User: What surface does this minibinder cover on its target, a DUF1398 domain-containing protein from Streptomyces?

Target: MTPHIAVPALKAALERGASARPRAGGFPYLAEALRQAGTTLCTMTVPSGAMLYVTDAGPVAVQGDPLISGMTDVPPFDRTALLTALRADQAGETSFPEFVRGCWEAGVVRYDVDLTGRTCVYRGARGETYTESYPAVDLPPPPLESPTRPSPLTSRGPRTTTTP

Starting binder: SYKGLSEEENEEVAKKKLEEFNDLIAERAKISEDDKSEEKRKARKEIRKKVISKMDKILEEVEDNPLLLKIVTEEMWKIFFLLSNPEQ

Modelled complex:
């Protein structure tokens, strides 16, 4: 058996989490899918759109679309604006790019997700922080590739087997 | 300030803060998602605004206690999810 590398495992977890999440309040489901796949930490560098996932199989870097180009001033950290962006996203009112822009406009330069502790920390440029935790959710582990074909060695039984 | 609470005290405070949402949760539960009238859309939005205001006020009250903040934000997140997806 060939061990999985970190990139395919992360891709599968992201796809599973996206498939499992409701429109509103879906982040905990994505986070749990990542945790089950071995991710312990992810960090977003907000202006660059770069995310790092620290996983049991190794780190994975994901380059998204940068939010800015060139040189620009960093907005001042604004907790009220940050809370507005968080609540809008939690209600399903923003896309991920809209959420990231809202964070930037609130002065967030990085945010960190601790998937073991279920904690998000949003950080400003001068050491400001805001911390919020998300709940545990039930996400059944992915099914093993599998089931339901009778094997030649075992198929003497009744014909009631149902294939998903 | 809620500094220096025991684990048991943190749980009791969290429970009391979450109970402050009970009337809003009950009020929201009376509005069917299938009712698309402008009156009900406005009512849902007004309830959401009240929930957000209460959430943010509670956060200011507890932010100096990291353990209590963790408990409260986890549970308030569930409340916000419930109000956003009432059939779940």

Advisor: Its second and third helices cover a patch of helices, strands and loops that mixes charged side chains, prolines and exposed backbone. Every structure and binding effect described here is computed, not measured. Each mutant is compared with the parent sequence, the best design up to that point.

User: What does changing binder Met55 to Trp do?

Advisor: The mutant is predicted to bind more weakly. Both side chains rest against target Arg87 from the second helix, so the contacts leave the loss unexplained.

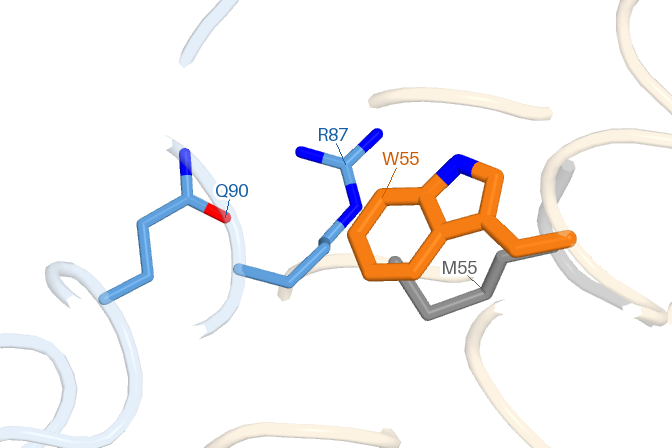
Met55 to Trp near target Arg87 and Gln90, with the old side chain gray, the new one orange and target residues blue. Each close-up shows one of several predicted models, with close polar atoms joined by dashes; the text follows the consensus of the predictions, so the two can differ.

User: And Phe80 to Tyr?

Advisor: It underperforms in silico. Phe80, on the third helix, lies against target Arg87, while the mutant cannot be placed reliably. The site may not accommodate an added hydroxyl.

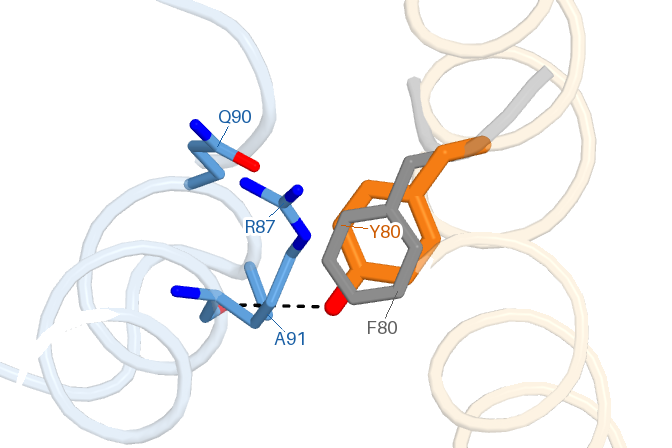
Phe80 to Tyr, with target Arg87, Gln90 and Ala91.

User: What about Glu63 to Val?

Advisor: This is expected to be a weaker binder. Glu63, on the second helix, forms a salt bridge with target Arg79. Valine cannot pair with that charge, which may be why the binder's placement becomes uncertain.

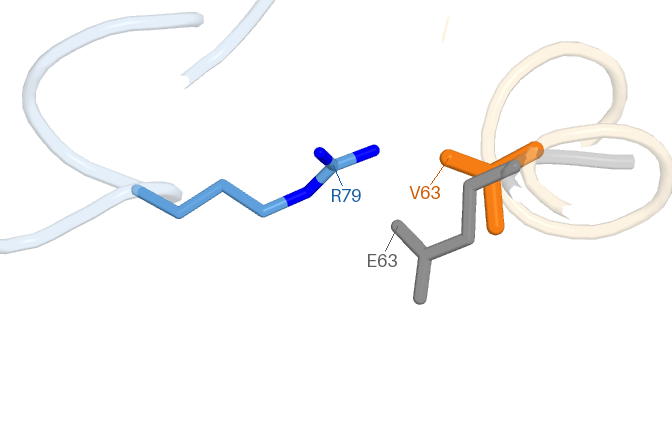
Glu63 to Val beside target Arg79.

User: How does Leu59 to Glu fare?

Advisor: The modelled interface deteriorates. Leu59, on the second helix, only grazes the target. Glutamate gains a salt bridge to target Arg87 and a hydrogen bond to Tyr130, but sits near the target's Glu132. Repulsion and the cost of partly burying a charge may outweigh those bonds.

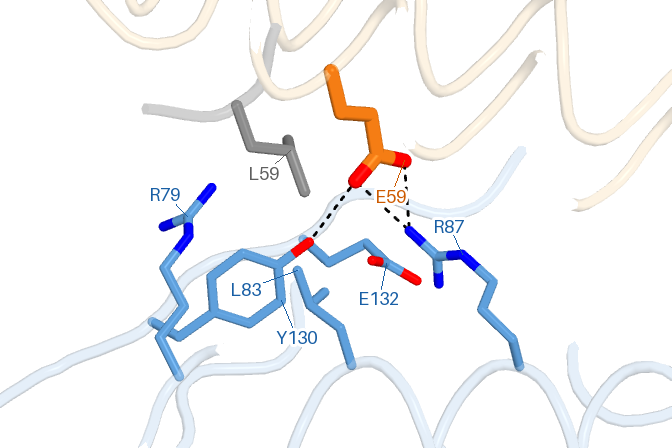
Leu59 to Glu among target Arg87, Tyr130 and Glu132.

User: And Glu74 to Leu?

Advisor: Predicted binding is far weaker. From the third helix, Glu74 makes a salt bridge with target Arg118 and lies along Ser133, Tyr134 and Pro135. With leucine no dependable arrangement emerges, plausibly because both the charge and the fit are lost.

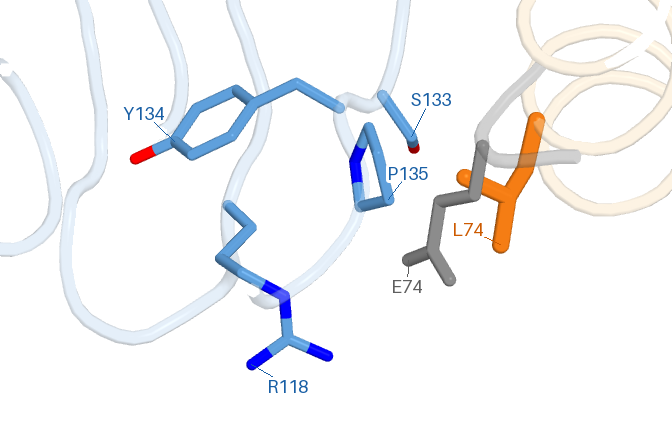
Glu74 to Leu, with target Arg118, Ser133, Tyr134 and Pro135.

User: What about Asp56 to Asn together with Lys78 to Arg?

Advisor: The pair underperforms badly in silico. Asp56, on the second helix, touches target Leu83 and pairs with Arg87, while Lys78, on the third, leans on target Pro135. The mutant's position is uncertain, and neither change can be blamed alone.

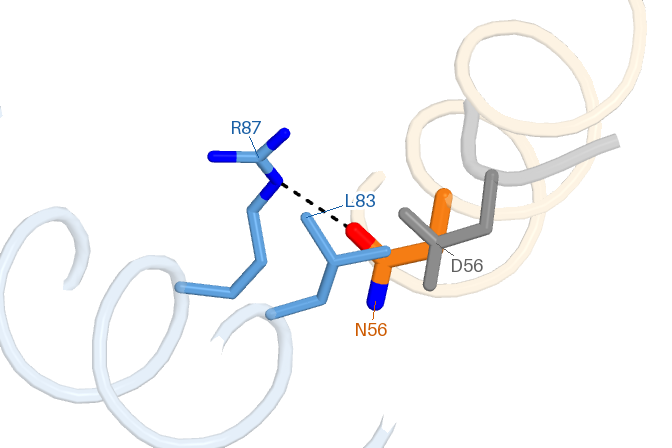
Asp56 to Asn beside target Leu83 and Arg87.

User: What happens with Thr73 to Gln?

Advisor: The modelled interface improves greatly, and this becomes the parent sequence. Thr73, on the third helix, touches target Glu132 and hydrogen-bonds to the backbone of Ser133. Glutamine keeps both contacts, settles against Ser133 and also bonds to the backbone of target Thr131. Its longer reach and its amide, both donor and acceptor, probably suit this exposed strand. The gain comes although binder Met55 and Lys78 lose their contacts.

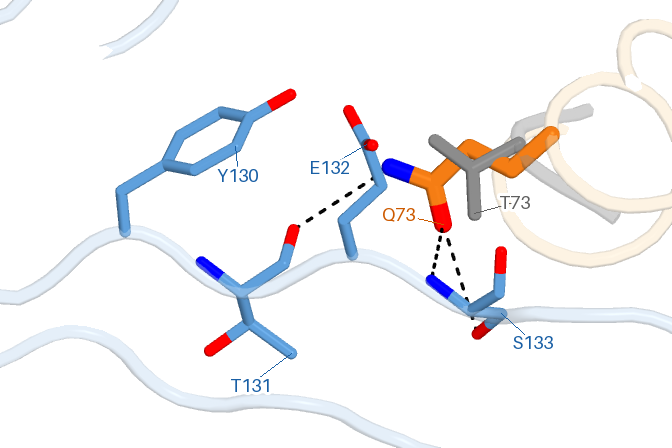
Thr73 to Gln along target Tyr130, Thr131, Glu132 and Ser133.

User: And Phe80 to Gly?

Advisor: A much weaker binder is expected. In this parent the ring rests on target Gln90 and Ala91, which glycine scarcely reaches. Other contacts shift, and binder Asp56 loses its salt bridge. Removing the ring probably leaves a gap, and glycine may also loosen the helix.

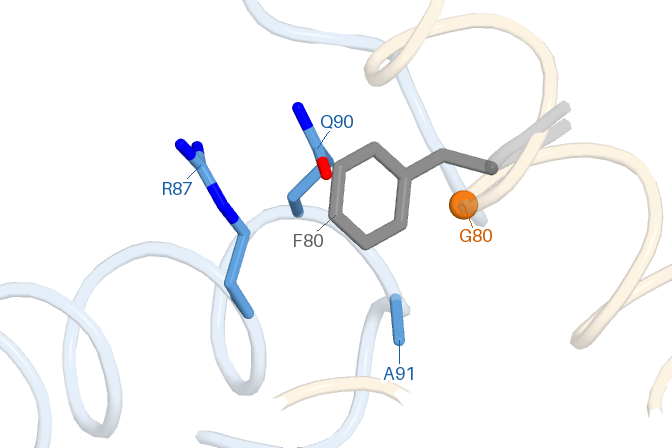
Phe80 to Gly, with target Arg87, Gln90 and Ala91.

User: What does Glu87 to Asp do in the binder?

Advisor: Predicted binding is about the same, so the parent stays. Neither residue at this loop position keeps a lasting contact with the target.

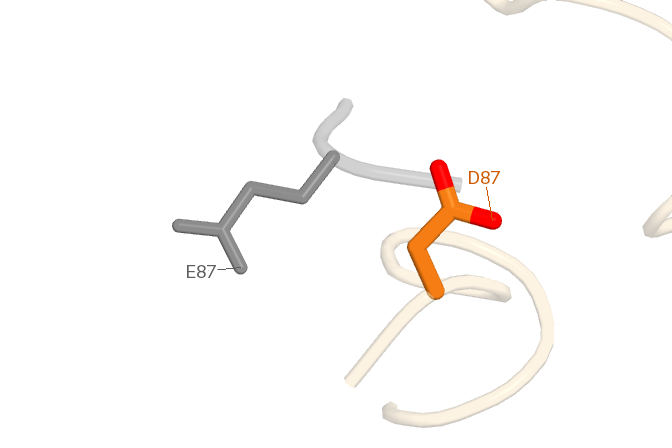
Glu87 to Asp, with the old binder laid onto the new pose and no target residue close enough to draw.

User: How about Asp56 to Asn with Trp77 to Tyr?

Advisor: This mutant is predicted to bind more tightly, and both changes carry forward. Asn56 gives up the salt bridge to target Arg87 and only brushes Leu83. On the third helix, Tyr77 keeps tryptophan's contacts with target Pro28, Gln90, Tyr134 and Pro135, loses Phe27 and Pro164, and adds Gly25. Binder Gln73 gains a hydrogen bond to target Tyr130, and binder Met55 meets Arg87 again. The smaller ring may seat better between the prolines, but neither change is tested alone.

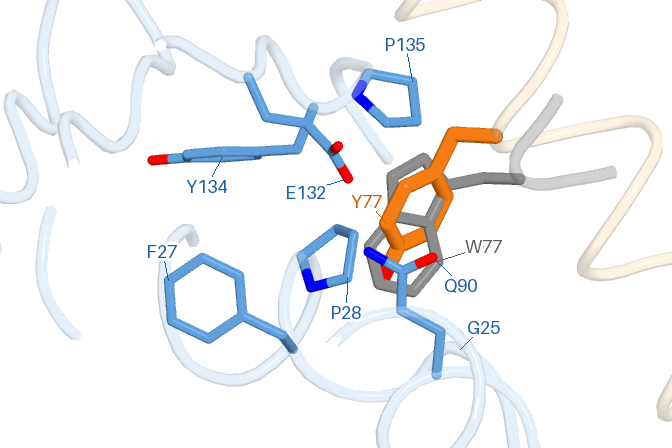
Trp77 to Tyr among target Gly25, Pro28, Gln90, Tyr134 and Pro135.

User: And Lys70 to Ser with Phe81 to Gln?

Advisor: The pair performs about level in silico and is not kept. Both sit on the third helix. Lys70 bonds to the backbone of target Gly117, close to the like charge of Arg118, whereas serine bonds to target Ser133. Phe81 covers target Pro22, Ala24 and Gly25, while glutamine drops Ala24 and bonds to the Gly25 backbone. Gains and losses may cancel.

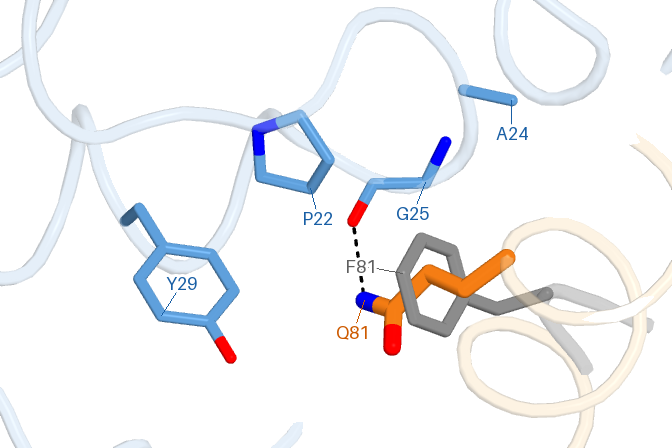
Phe81 to Gln near target Pro22, Ala24, Gly25 and Tyr29.

User: What about Met76 to Leu with Ser84 to Ala?

Advisor: The modelled interface deteriorates. In the third helix, position 76 has no persistent target contact either way. Ser84 touches target Ala91, while alanine merely skims Ala24, and binder Lys70 and Gln73 each lose a hydrogen bond as others form elsewhere. The helix may shift, through either change.

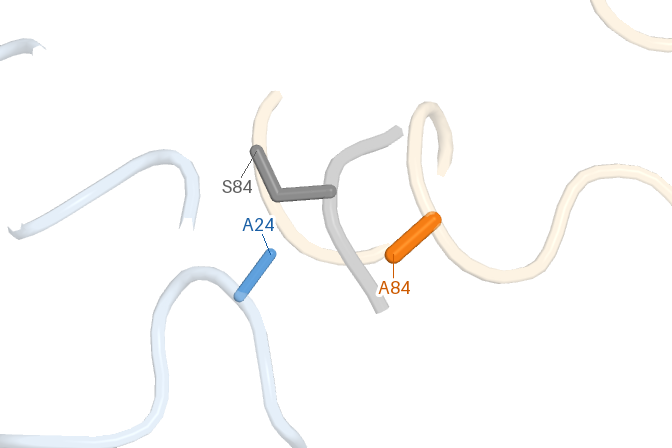
Ser84 to Ala near target Ala24, with the old binder laid onto the new pose.

User: How does Phe80 to Ala fare?

Advisor: It is predicted to bind much more weakly. Phenylalanine here spans target Arg87, Gln90 and Ala91, and alanine retains only Gln90. Since alanine favors helices, the missing ring is a likelier explanation than flexibility, for the glycine mutant too.

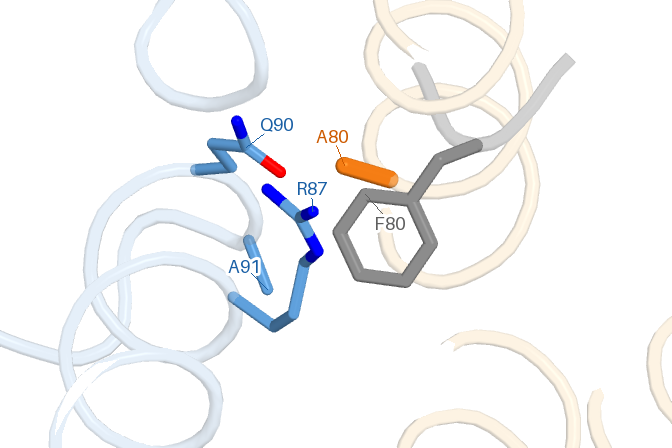
Phe80 to Ala, with target Arg87, Gln90 and Ala91.

User: And Met55 to Asp with Glu74 to Met?

Advisor: Together they underperform in silico. Asp55 stays against target Arg87 and adds a salt bridge to it. Met74 still lies along target Ser133, Tyr134 and Pro135 but cannot pair with Arg118. That loss may dominate, in line with the leucine mutant, though the changes are not separated.

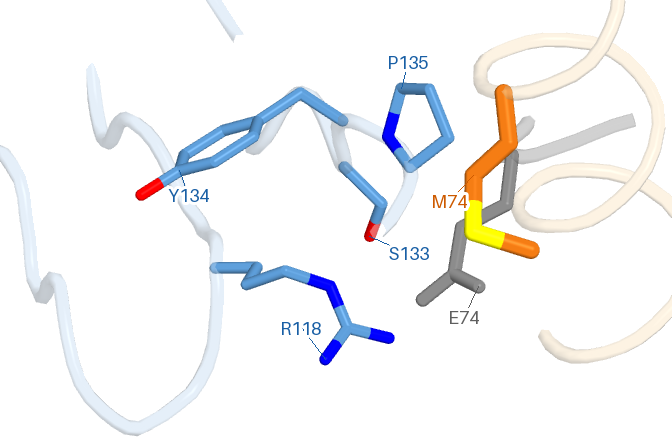
Glu74 to Met, with target Arg118, Ser133, Tyr134 and Pro135.

User: What about Ile52 to Arg with Gln73 to Leu?

Advisor: This is expected to be a far weaker binder, and its placement is unresolved. Ile52, on the second helix, contacts target Arg87, which could repel another arginine. Leucine cannot make glutamine's hydrogen bonds to target Tyr130, Thr131 and Ser133. Either change, or both, could be responsible.

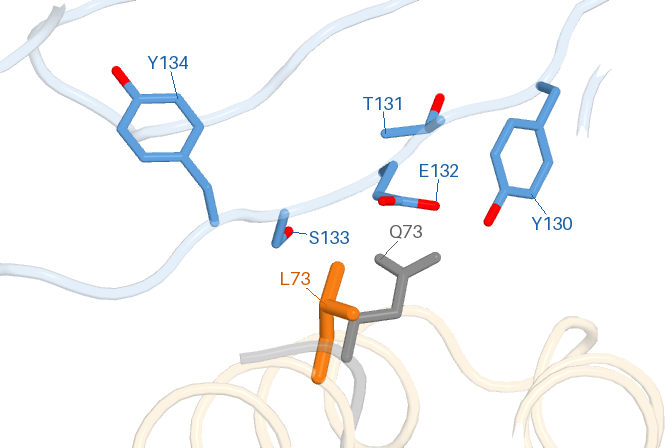
Gln73 to Leu along target Tyr130 through Tyr134, with the mutant laid onto the earlier design's pose.

User: What does Leu59 to Ile do?

Advisor: It outperforms the parent sequence in silico and replaces it. Both residues make only glancing contact around target Arg79, Arg87 and Tyr130. Elsewhere, binder Asn56, Gln73 and Phe81 gain contacts with target Leu83, Ser133 and Tyr29, respectively. Isoleucine's branching may adjust how the helices sit, but its own contacts do not explain the gain.

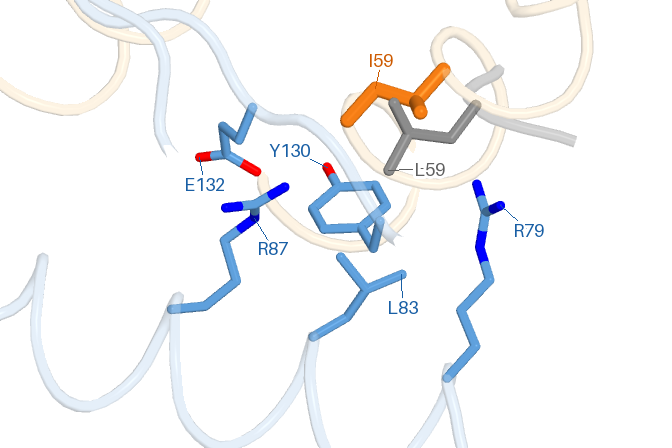
Leu59 to Ile among target Arg79, Leu83, Arg87, Tyr130 and Glu132.

User: And Lys78 to His with Phe80 to Leu?

Advisor: Weaker binding is predicted. His78 loses lysine's contact with target Pro135. Leu80 still meets target Gln90 and Ala91, though perhaps less snugly than a flat ring. The share of each change is unknown.

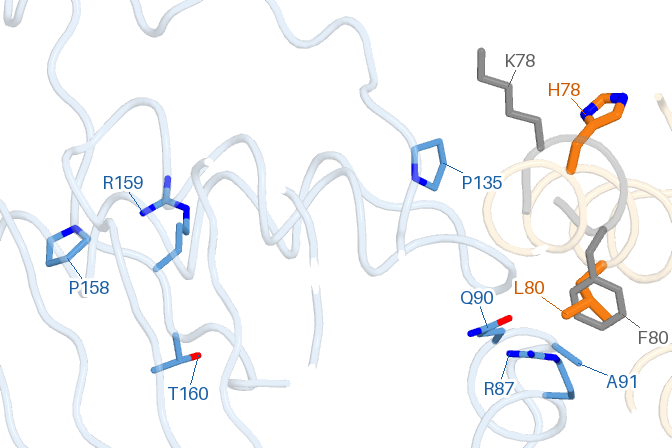
Phe80 to Leu and Lys78 to His, with target Arg87, Gln90, Ala91 and Pro135.

User: Which design comes out best overall?

Advisor: The one combining Asp56 to Asn, Leu59 to Ile, Thr73 to Gln and Trp77 to Tyr. It is predicted to bind far more tightly than the starting binder, with a confidently modelled interface.

Its sequence: SYKGLSEEENEEVAKKKLEEFNDLIAERAKISEDDKSEEKRKARKEIRKKVISKMNKIIEEVEDNPLLLKIVQEEMYKIFFLLSNPEQ

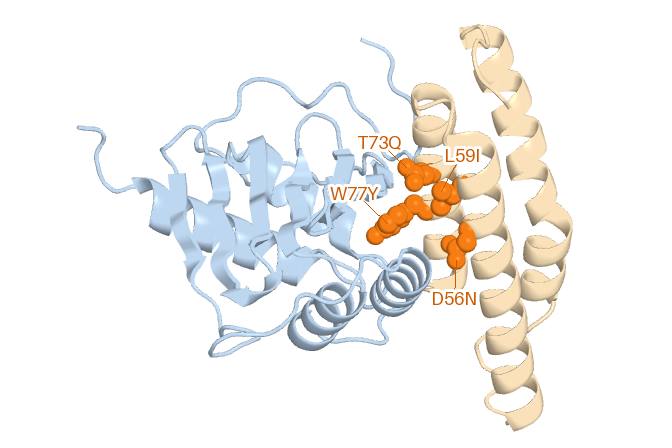
The whole final complex, with the target pale blue, the binder pale orange and side chains that differ from the start as orange spheres.

User: So what does this target want from a binder?

Advisor: On the binder's third helix, the predictions favor glutamine at 73 to hydrogen-bond with the target's strand, glutamate at 74 to pair with target Arg118, and phenylalanine at 80 over target Gln90 and Ala91. An aromatic ring at 77 sits between target Pro28 and Pro135, with tyrosine favored in combination with Asn56.

On the second helix, they favor glutamate at 63 opposite target Arg79, and moderately sized nonpolar residues near target Arg87: Ile52, Met55 and Ile59.

They disfavor shrinking Phe80 or giving it a hydroxyl, making Glu63 or Glu74 nonpolar, and putting tryptophan at 55 or glutamate at 59. A new salt bridge to target Arg87 is not enough, since the mutants that gain one are predicted to bind more weakly.